Substitutions in a minibinder against a DinB-like protein

The target was a DinB-like domain-containing protein from unclassified Bacteroidota.

Target sequence: MMQLHFQTIILRDLQKLKDEINSYTNEATMWQPLPGTTNTGGNLALHLIGNLRHFIGAELGNSGYIREREAEFNSRNVPLATLNALLETCISEVTHAFYQLDPERMSAPFPKEIGGQTRETAFALLHLTGHLSYHLGQINYHRRYFNSQNS

Starting binder sequence: SIEEILEEILEELKEEFKEIKDFEELKDLLRDALQELFRKFGDDESEDILYALAIFLSVAFEMVSEIGNPDEMEEFFEYFFDAVEEYFFYYQ

Predicted starting complex, target first:
């Protein structure tokens, strides 16, 4: 039961992420930093995808995904079609992981440290949910800024 | 039920949000709502409170994203998890 609630929230927010990356009026601005920052909407989207594919897809779902964290922040000008394909893969892997997740694992230790500490799987999923929401908000802000620059 | 308790807290939060003018006021509002959530689920073991916290967090970030900047979003993220860790350390 509880994992279905986390699944619902995470998949809803991944759909919001899909909507955000497809709502840039000028795709190139997705890869421009806001003044005084280094992160871009595109890099944050790659980061969220890599994060969830790693912690949920691979660690809970055994997808075999090998994370390249540096590439999440160093990539530039990834085509929107490629980004959408990566996101669809993430959604599929997250869905599969939750489908096969034994409810008893929710109280068991999560396979990896999150925030430098070992937590039960339910707490790890709460943290991943918050992390998704937090960066999604940053992407929304980035998009609103650059979309307002168009005339 | 748990859904009824959570719904009451969230409905009150959404009504009060209409009067919020800036992030500092939103921070106070979210803090108060989070503390009420902890109180209502007090002795409940982890699973119900974790579900309620996930729903609260989703609603809270919608509000924070509406009026906050990226640094304020990070500030709320850190505050939220500090409060959750304190709750579970102190009461569990």
């Amino acid at each position: 039961m509880m994992q279905l609630h986390f699944q619902t929230i995470i998949l809803r927010d991944l759909q919001k992420l899909k909507d955000e990356i497809n709502s840039y009026t000028n795709e190139a601005t997705m890869w421009q930093p806001l003044p005084g920052t280094t992160n871009t909407g595109g890099n944050l989207a790659l980061h969220l995808i890599g994060n969830l594919r790693h912690f949920i897809g691979a660690e809970l779902g055994n997808s075999g995904y090998i994370r390249e964290r540096e590439a999440e922040f160093n990539s530039r000008n990834v085509p929107l079609a490629t980004l959408n394909a990566l996101l669809e893969t993430c959604i599929s892997e997250v869905t599969h992981a939750f489908y096969q997740l034994d409810p008893e694992r929710m109280s068991a230790p999560f396979p990896k440290e999150i925030g430098g500490q070992t937590r039960e799987t339910a707490f790890a999923l709460l943290h991943l949910t918050g992390h998704l929401s937090y960066h999604l908000g940053q992407i929304n802000y980035h998009r609103r800024y650059f979309n307002s620059q168009n005339s | 039920s748990i859904e009824e308790i959570l719904e009451e807290i969230l409905e009150e939060l959404k009504e009060e949000f209409k009067e919020i003018k800036d992030f500092e006021e939103l921070k106070d509002l979210l803090r108060d709502a989070l503390q009420e959530l902890f109180r209502k689920f007090g002795d409940d073991e982890s699973e119900d409170i974790l579900y309620a916290l996930a729903i609260f967090l989703s609603v809270a970030f919608e509000m924070v994203s509406e009026i906050g900047n990226p640094d304020e979003m990070e500030e709320f993220f850190e505050y939220f998890f500090d409060a959750v860790e304190e709750y579970f350390f102190y009461y569990q």

All structures and binding effects described here, however plausible, were computed rather than measured.

Round 1 introduced F81M+F89Y, and the variant was predicted to bind more strongly than the starting design. In the binder's helix 4, F81 had rested against target L126, H127 and G130. M81 kept only H127, but the binder's F80 and V84 now reached L126, so the flexible methionine may have let its neighbors settle closer. Position 89 made no steady contact before or after. Neither substitution could be credited alone, and the pair became the working design.

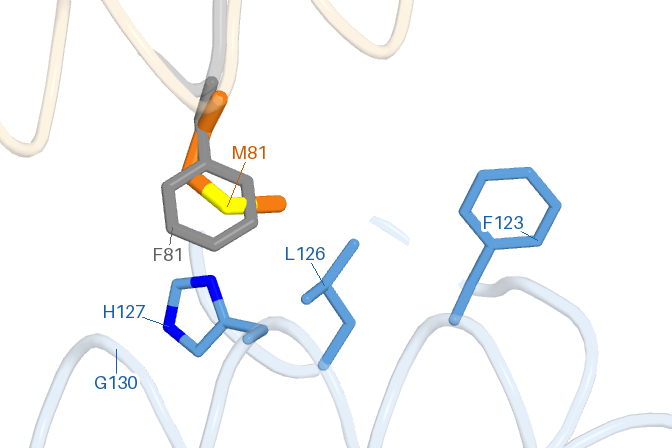
F81M near target F123, L126, H127 and G130, with the old side chain gray, the new one orange and target residues blue. Throughout, dashed lines are the polar contacts of just the one model drawn; the text goes by what most predictions agree on, which may be fewer bonds.

In round 2, with A54E+F61L in helix 3, the binder was predicted to fall far short of the working design. A54 had grazed target F6, I9 and L126, while F61 had lain against S133 and Y134. The variant could not be placed reliably on the target. Burying a charge among nonpolar side chains is costly, making E54 a plausible cause, though the loss of the ring at 61 may have contributed.

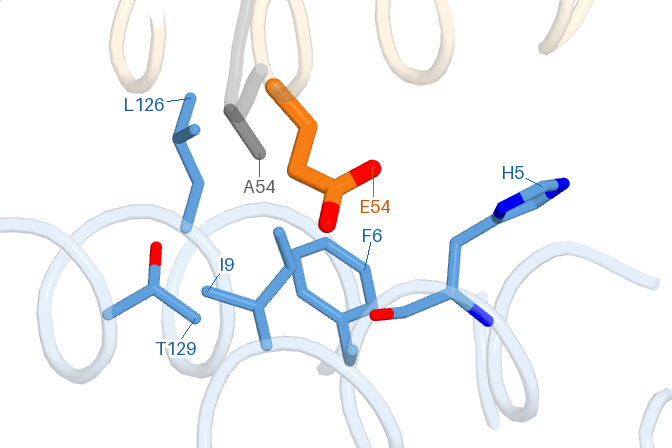
A54E near target H5, F6, I9, L126 and T129.

The E62Y+F88Y variant of round 3 was expected to lose affinity. In helix 3, E62 had formed a salt bridge with target K16, whereas Y62 found no steady partner. In helix 4, Y88 gained a hydrogen bond to target E120 and contact with F123, but the binder's L50 shifted from A122 and F123 toward M2 and L126. The new contacts apparently did not repay those lost.

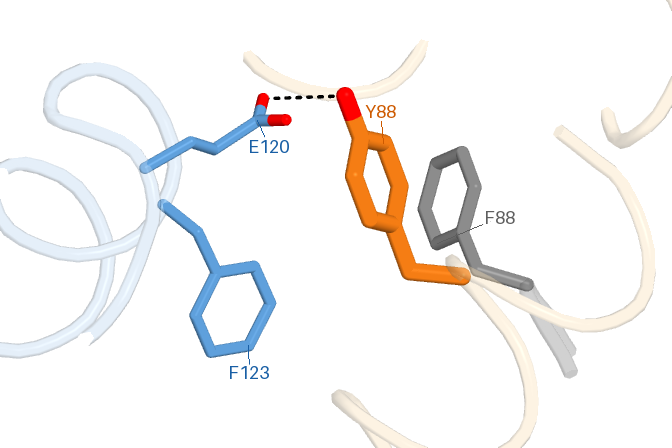
F88Y near target E120 and F123.

In round 4, F77Y greatly weakened predicted binding. F77, in helix 4, had nestled against target H127, G130, H131 and Y134. Tyrosine lost H127, and farther away the binder's P70 lost its backbone hydrogen bond to target Q138. The only chemical difference was a hydroxyl group, which suggests a close-fitting site with little room for an extra polar atom.

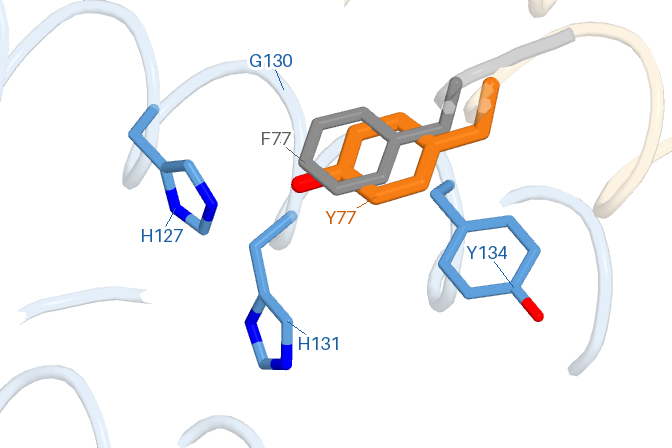
F77Y near target H127, G130, H131 and Y134.

Round 5 combined F61W+F77Y, and the variant was predicted to bind far less strongly. Both original phenylalanines had flanked target Y134, and with both enlarged, no dependable binding arrangement emerged. Since F77Y had been damaging by itself, this result said little about tryptophan at 61.

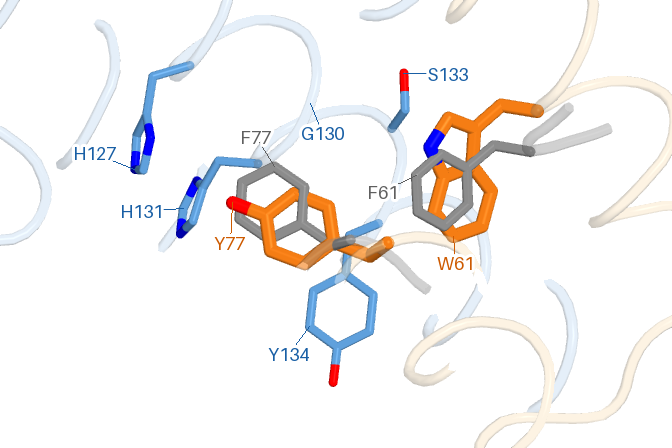
F61W+F77Y near target H127, G130, H131, S133 and Y134.

With L53Y+P70V in round 6, the modelled binder badly underperformed the working design. L53, in helix 3, had sat against target L126, which tyrosine only brushed. At the start of helix 4, V70 retained proline's contacts with target Q138 and Y141 but lost the backbone hydrogen bond to Q138. The binder's N69 and M73 also left Y141. Proline's rigidity may have organized this corner, although the two effects could not be separated.

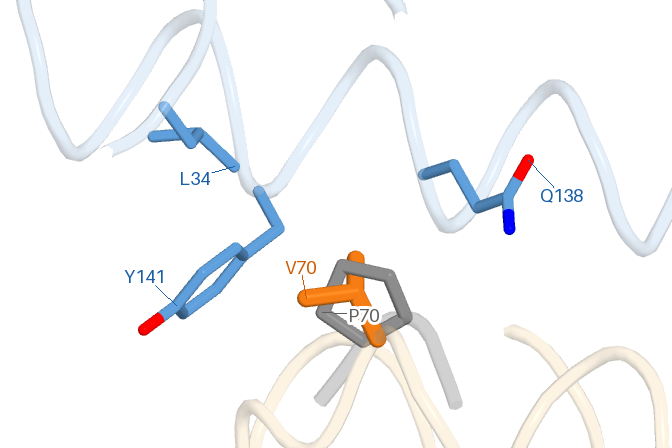
P70V near target L34, Q138 and Y141.

Round 7 tested F80L+E85Q in helix 4, and a drop in affinity was predicted. The shorter L80 no longer reached target L126, and the binder's V84 lost it too. Q85 exchanged glutamate's salt bridge with target R119 for a hydrogen bond to Q117. Reduced nonpolar coverage, the loss of a charge pair, or both could explain the decline.

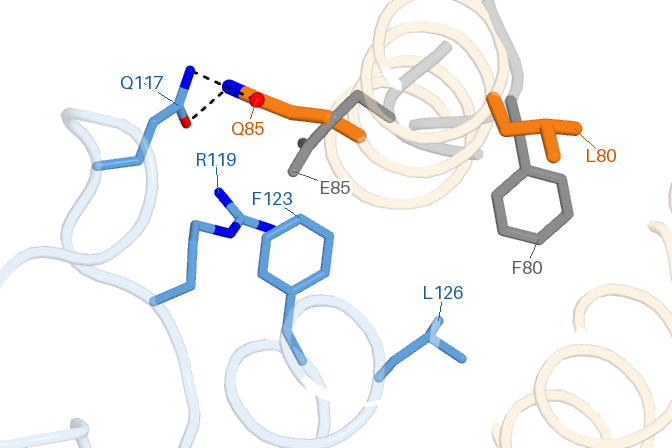
F80L+E85Q near target Q117, R119, F123 and L126.

In round 8, L57S+G68M sharply weakened computed binding. L57, in helix 3, had covered target G130, which serine scarcely reached. Glycine has no side chain, so it leaves a hollow on a helix that a larger nonpolar partner can fill. In the binder's loop, M68 was as marginal against target Y141 as G68 had been, and may have cost useful backbone freedom.

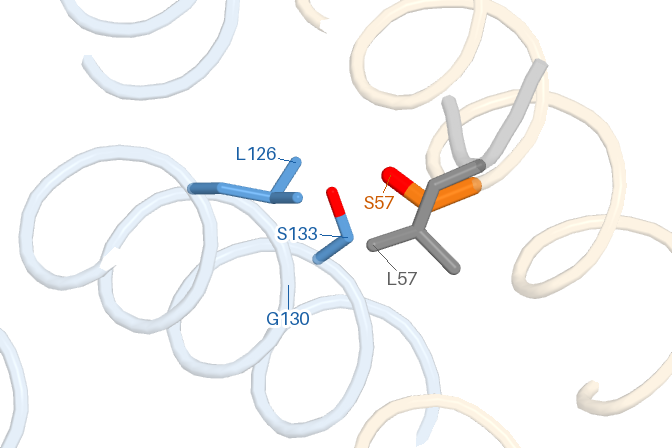
L57S near target L126, G130 and S133.

The E47Y+F61W variant of round 9 was predicted to bind much less strongly. In helix 3, E47 had touched target M2, and F61 had touched S133 and Y134, but the variant had no trustworthy placement. Tryptophan may be too bulky at 61, although it had again been paired with another substitution.

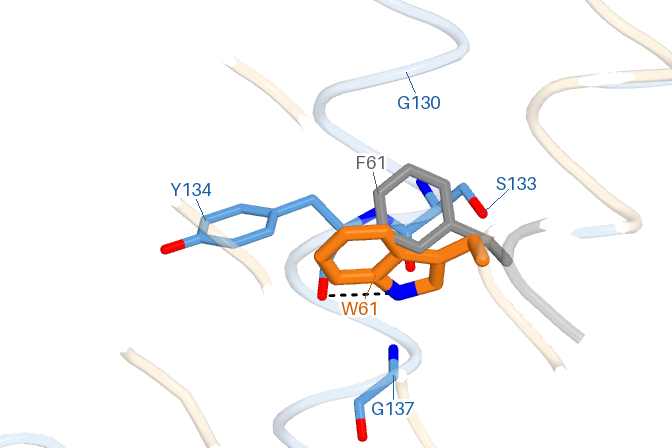
F61W near target G130, S133, Y134 and G137.

With E74W+F77L in round 10, the binder was expected to perform far below the working design. Both original helix 4 residues had leaned on target Y134, and the altered complex could not be modelled with confidence. Leucine probably could not reproduce the broad, flat face of F77, though the large W74 might also have interfered.

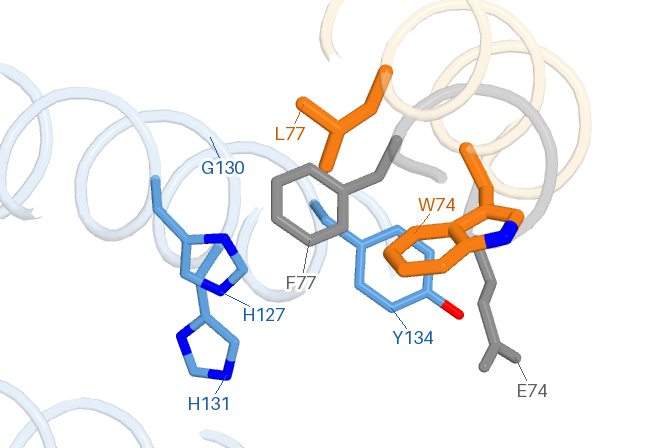
E74W+F77L near target H127, G130, H131 and Y134.

Round 11 brought L50M+F77N and a large predicted loss of affinity. L50, in helix 3, had contacted target A122 and F123, but the variant's position on the target was uncertain. Methionine was a conservative replacement, whereas asparagine put a small polar group where the ring of F77 had fitted. That made F77N the likelier cause.

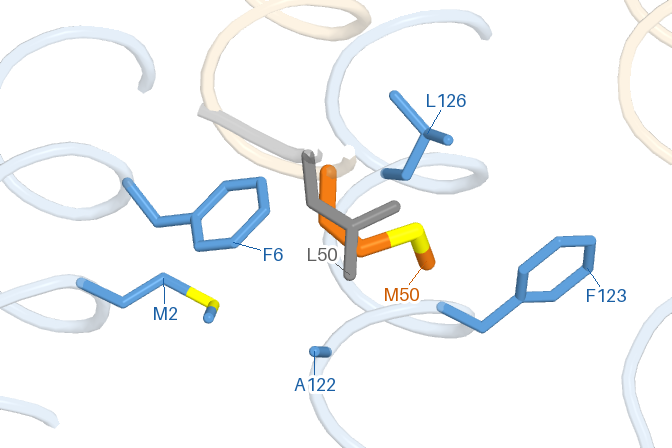
L50M near target M2, F6, A122, F123 and L126.

In round 12, E62F greatly weakened predicted binding. Phenylalanine could not keep glutamate's salt bridge to target K16, and no reliable complex was obtained. Together with E62Y, this suggested that an aromatic ring was poorly suited to this spot beside a lysine.

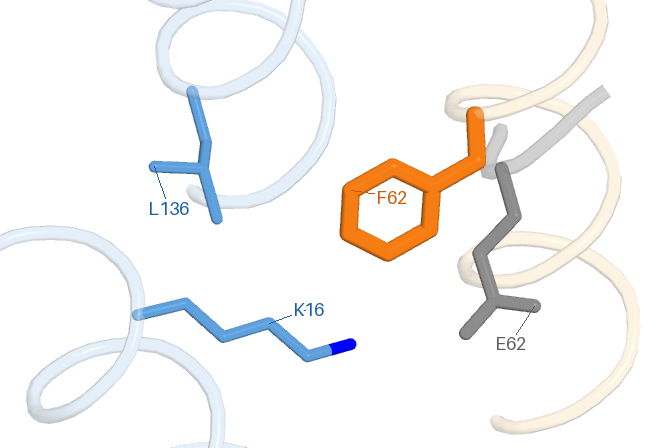
E62F near target K16 and L136.

The P70F variant of round 13 was predicted to bind far less strongly. F70 preserved proline's contacts with target Q138 and Y141, including the backbone hydrogen bond, and added L34, N39 and L44. The contacts therefore did not explain the result. Proline often suits the first turn of a helix, and losing that preference may have mattered here and with P70V.

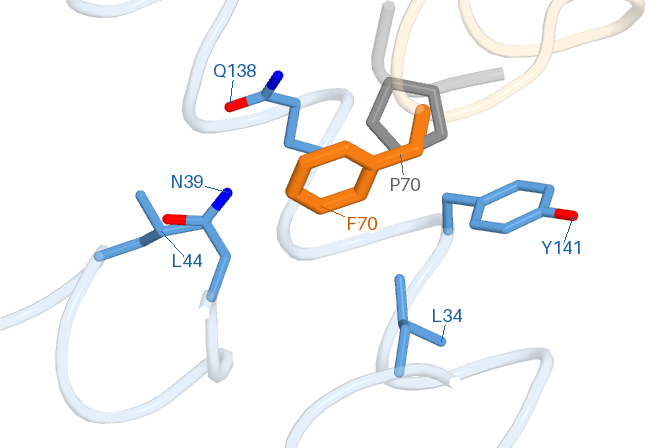
P70F near target L34, N39, L44, Q138 and Y141.

With L50F+A54L in round 14, the binder was predicted to outperform the working design. F50 kept target A122 and F123 and extended to M2 and L126. One turn along helix 3, L54 lay against target H5, F6, I9 and T129, where alanine had offered only glancing contact. The larger nonpolar side chains apparently filled spare room, in a place where glutamate had seemed unsuitable. The binder's E62 lost its salt bridge to K16, so that bridge was not indispensable. Both substitutions entered the working design.

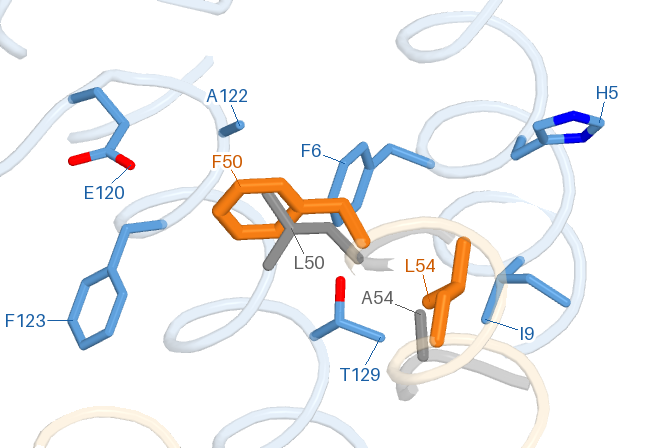
L50F+A54L near target H5, F6, I9, E120, A122, F123 and T129.

The S46K variant of round 15 was expected to gain affinity. S46, in helix 3, had made no steady contact, but the long, positively charged lysine formed a salt bridge with target E120. The binder's E85 also paired with target R119, and M81 met L126. Complementary charges along this target loop offered a likely explanation, and S46K was carried forward.

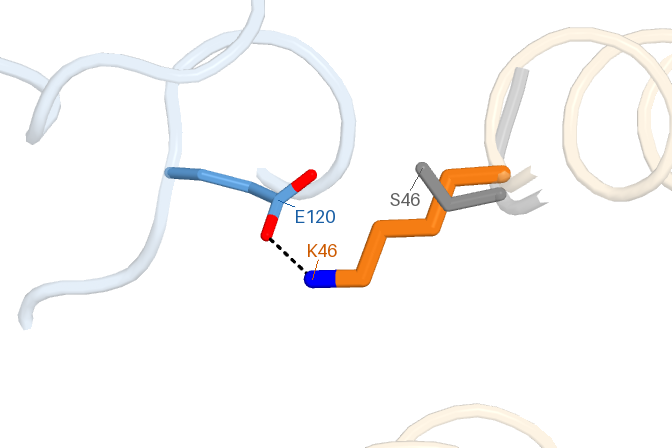
S46K near target E120.

In round 16, S58D weakened modelled binding. Serine, in helix 3, had only skimmed target I9 and R12, whereas aspartate contacted I9 and formed a salt bridge with R12. However, the binder's L57 lost T129 and G130, and S65 lost its backbone hydrogen bond to R144. The new charge pair may have drawn the helix out of a better position.

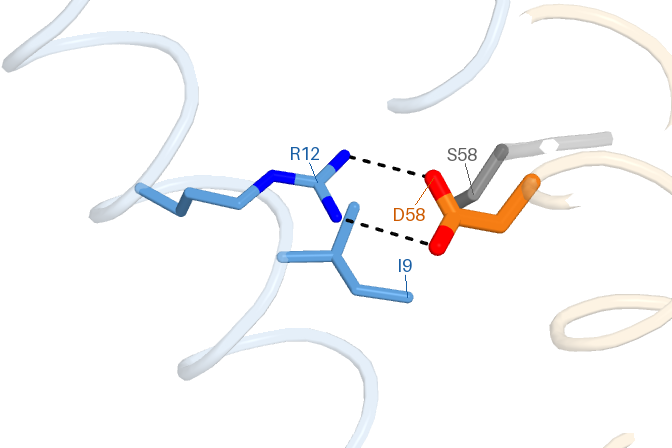
S58D near target I9 and R12.

The I5V+S65N variant of round 17 was predicted to bind about as strongly as the working design. Position 5, in the binder's helix 1, had no steady target contact in either form. In helix 3, N65 replaced the backbone hydrogen bond to target R144 with a hydrogen bond to the backbone of S133 and contact with G137. The exchange appeared even, and the pair was not retained.

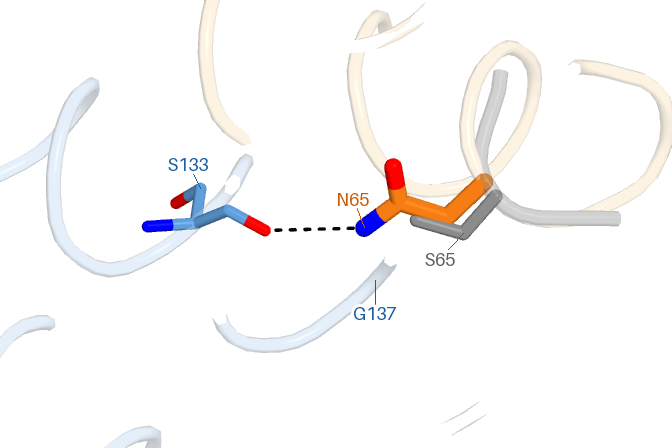
S65N near target S133 and G137.

With F61Q in round 18, the binder roughly matched the working design in predicted binding. Glutamine gave up the ring's contact with target Y134 but hydrogen-bonded to S133 and the backbone of G130, while the binder's M73 met Y134. Polar contacts seemed to compensate for lost packing, so an aromatic ring was not required here. The working design kept F61.

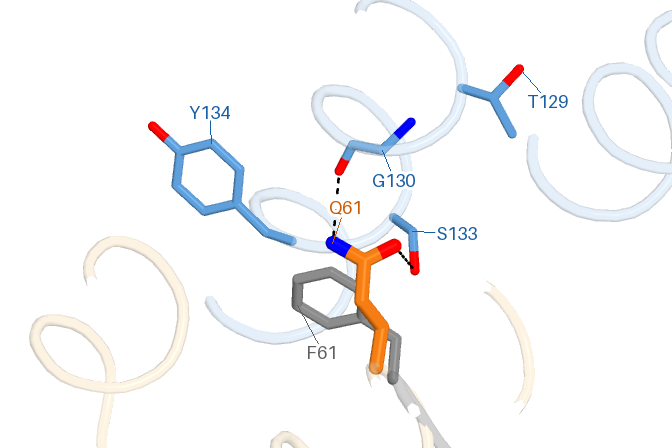
F61Q near target T129, G130, S133 and Y134.

The best design overall was that of round 15, carrying S46K+L50F+A54L+F81M+F89Y. It was predicted to bind far more strongly than the start, through a confidently modelled interface in which Y89 now touched target R119 and F123 and hydrogen-bonded to E120.

Final binder sequence: SIEEILEEILEELKEEFKEIKDFEELKDLLRDALQELFRKFGDDEKEDIFYALLIFLSVAFEMVSEIGNPDEMEEFFEYFMDAVEEYFYYYQ

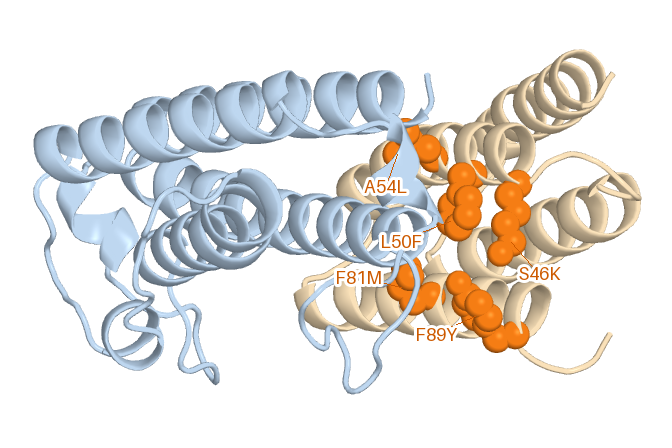
The whole final complex, with the target pale blue, the binder pale orange and side chains that differ from the start as orange spheres.

The predictions favored a largely nonpolar face on binder helices 3 and 4, laid along the target helix from A122 to Y141. The clearest preferences were phenylalanine at 77, against target H127, G130, H131 and Y134, and proline at 70, beside Q138 and Y141. Larger hydrophobic residues, F50 and L54 together, suited the patch around target M2, F6 and F123. Paired changes also supported L53, L57, F80 and M81 around target L126 to G130. At the edge, the models favored a positive charge at 46 for target E120 and, less certainly, a negative one at 85 for R119. Position 61 accepted phenylalanine or glutamine, and 65 serine or asparagine.

The predictions argued against replacing F77 or P70, aromatic residues at 62 and aspartate at 58. Evidence from pairs alone also discouraged glutamate at 54, serine at 57 and tryptophan at 61. An added contact was no guarantee of better predicted binding, particularly when the central packing loosened.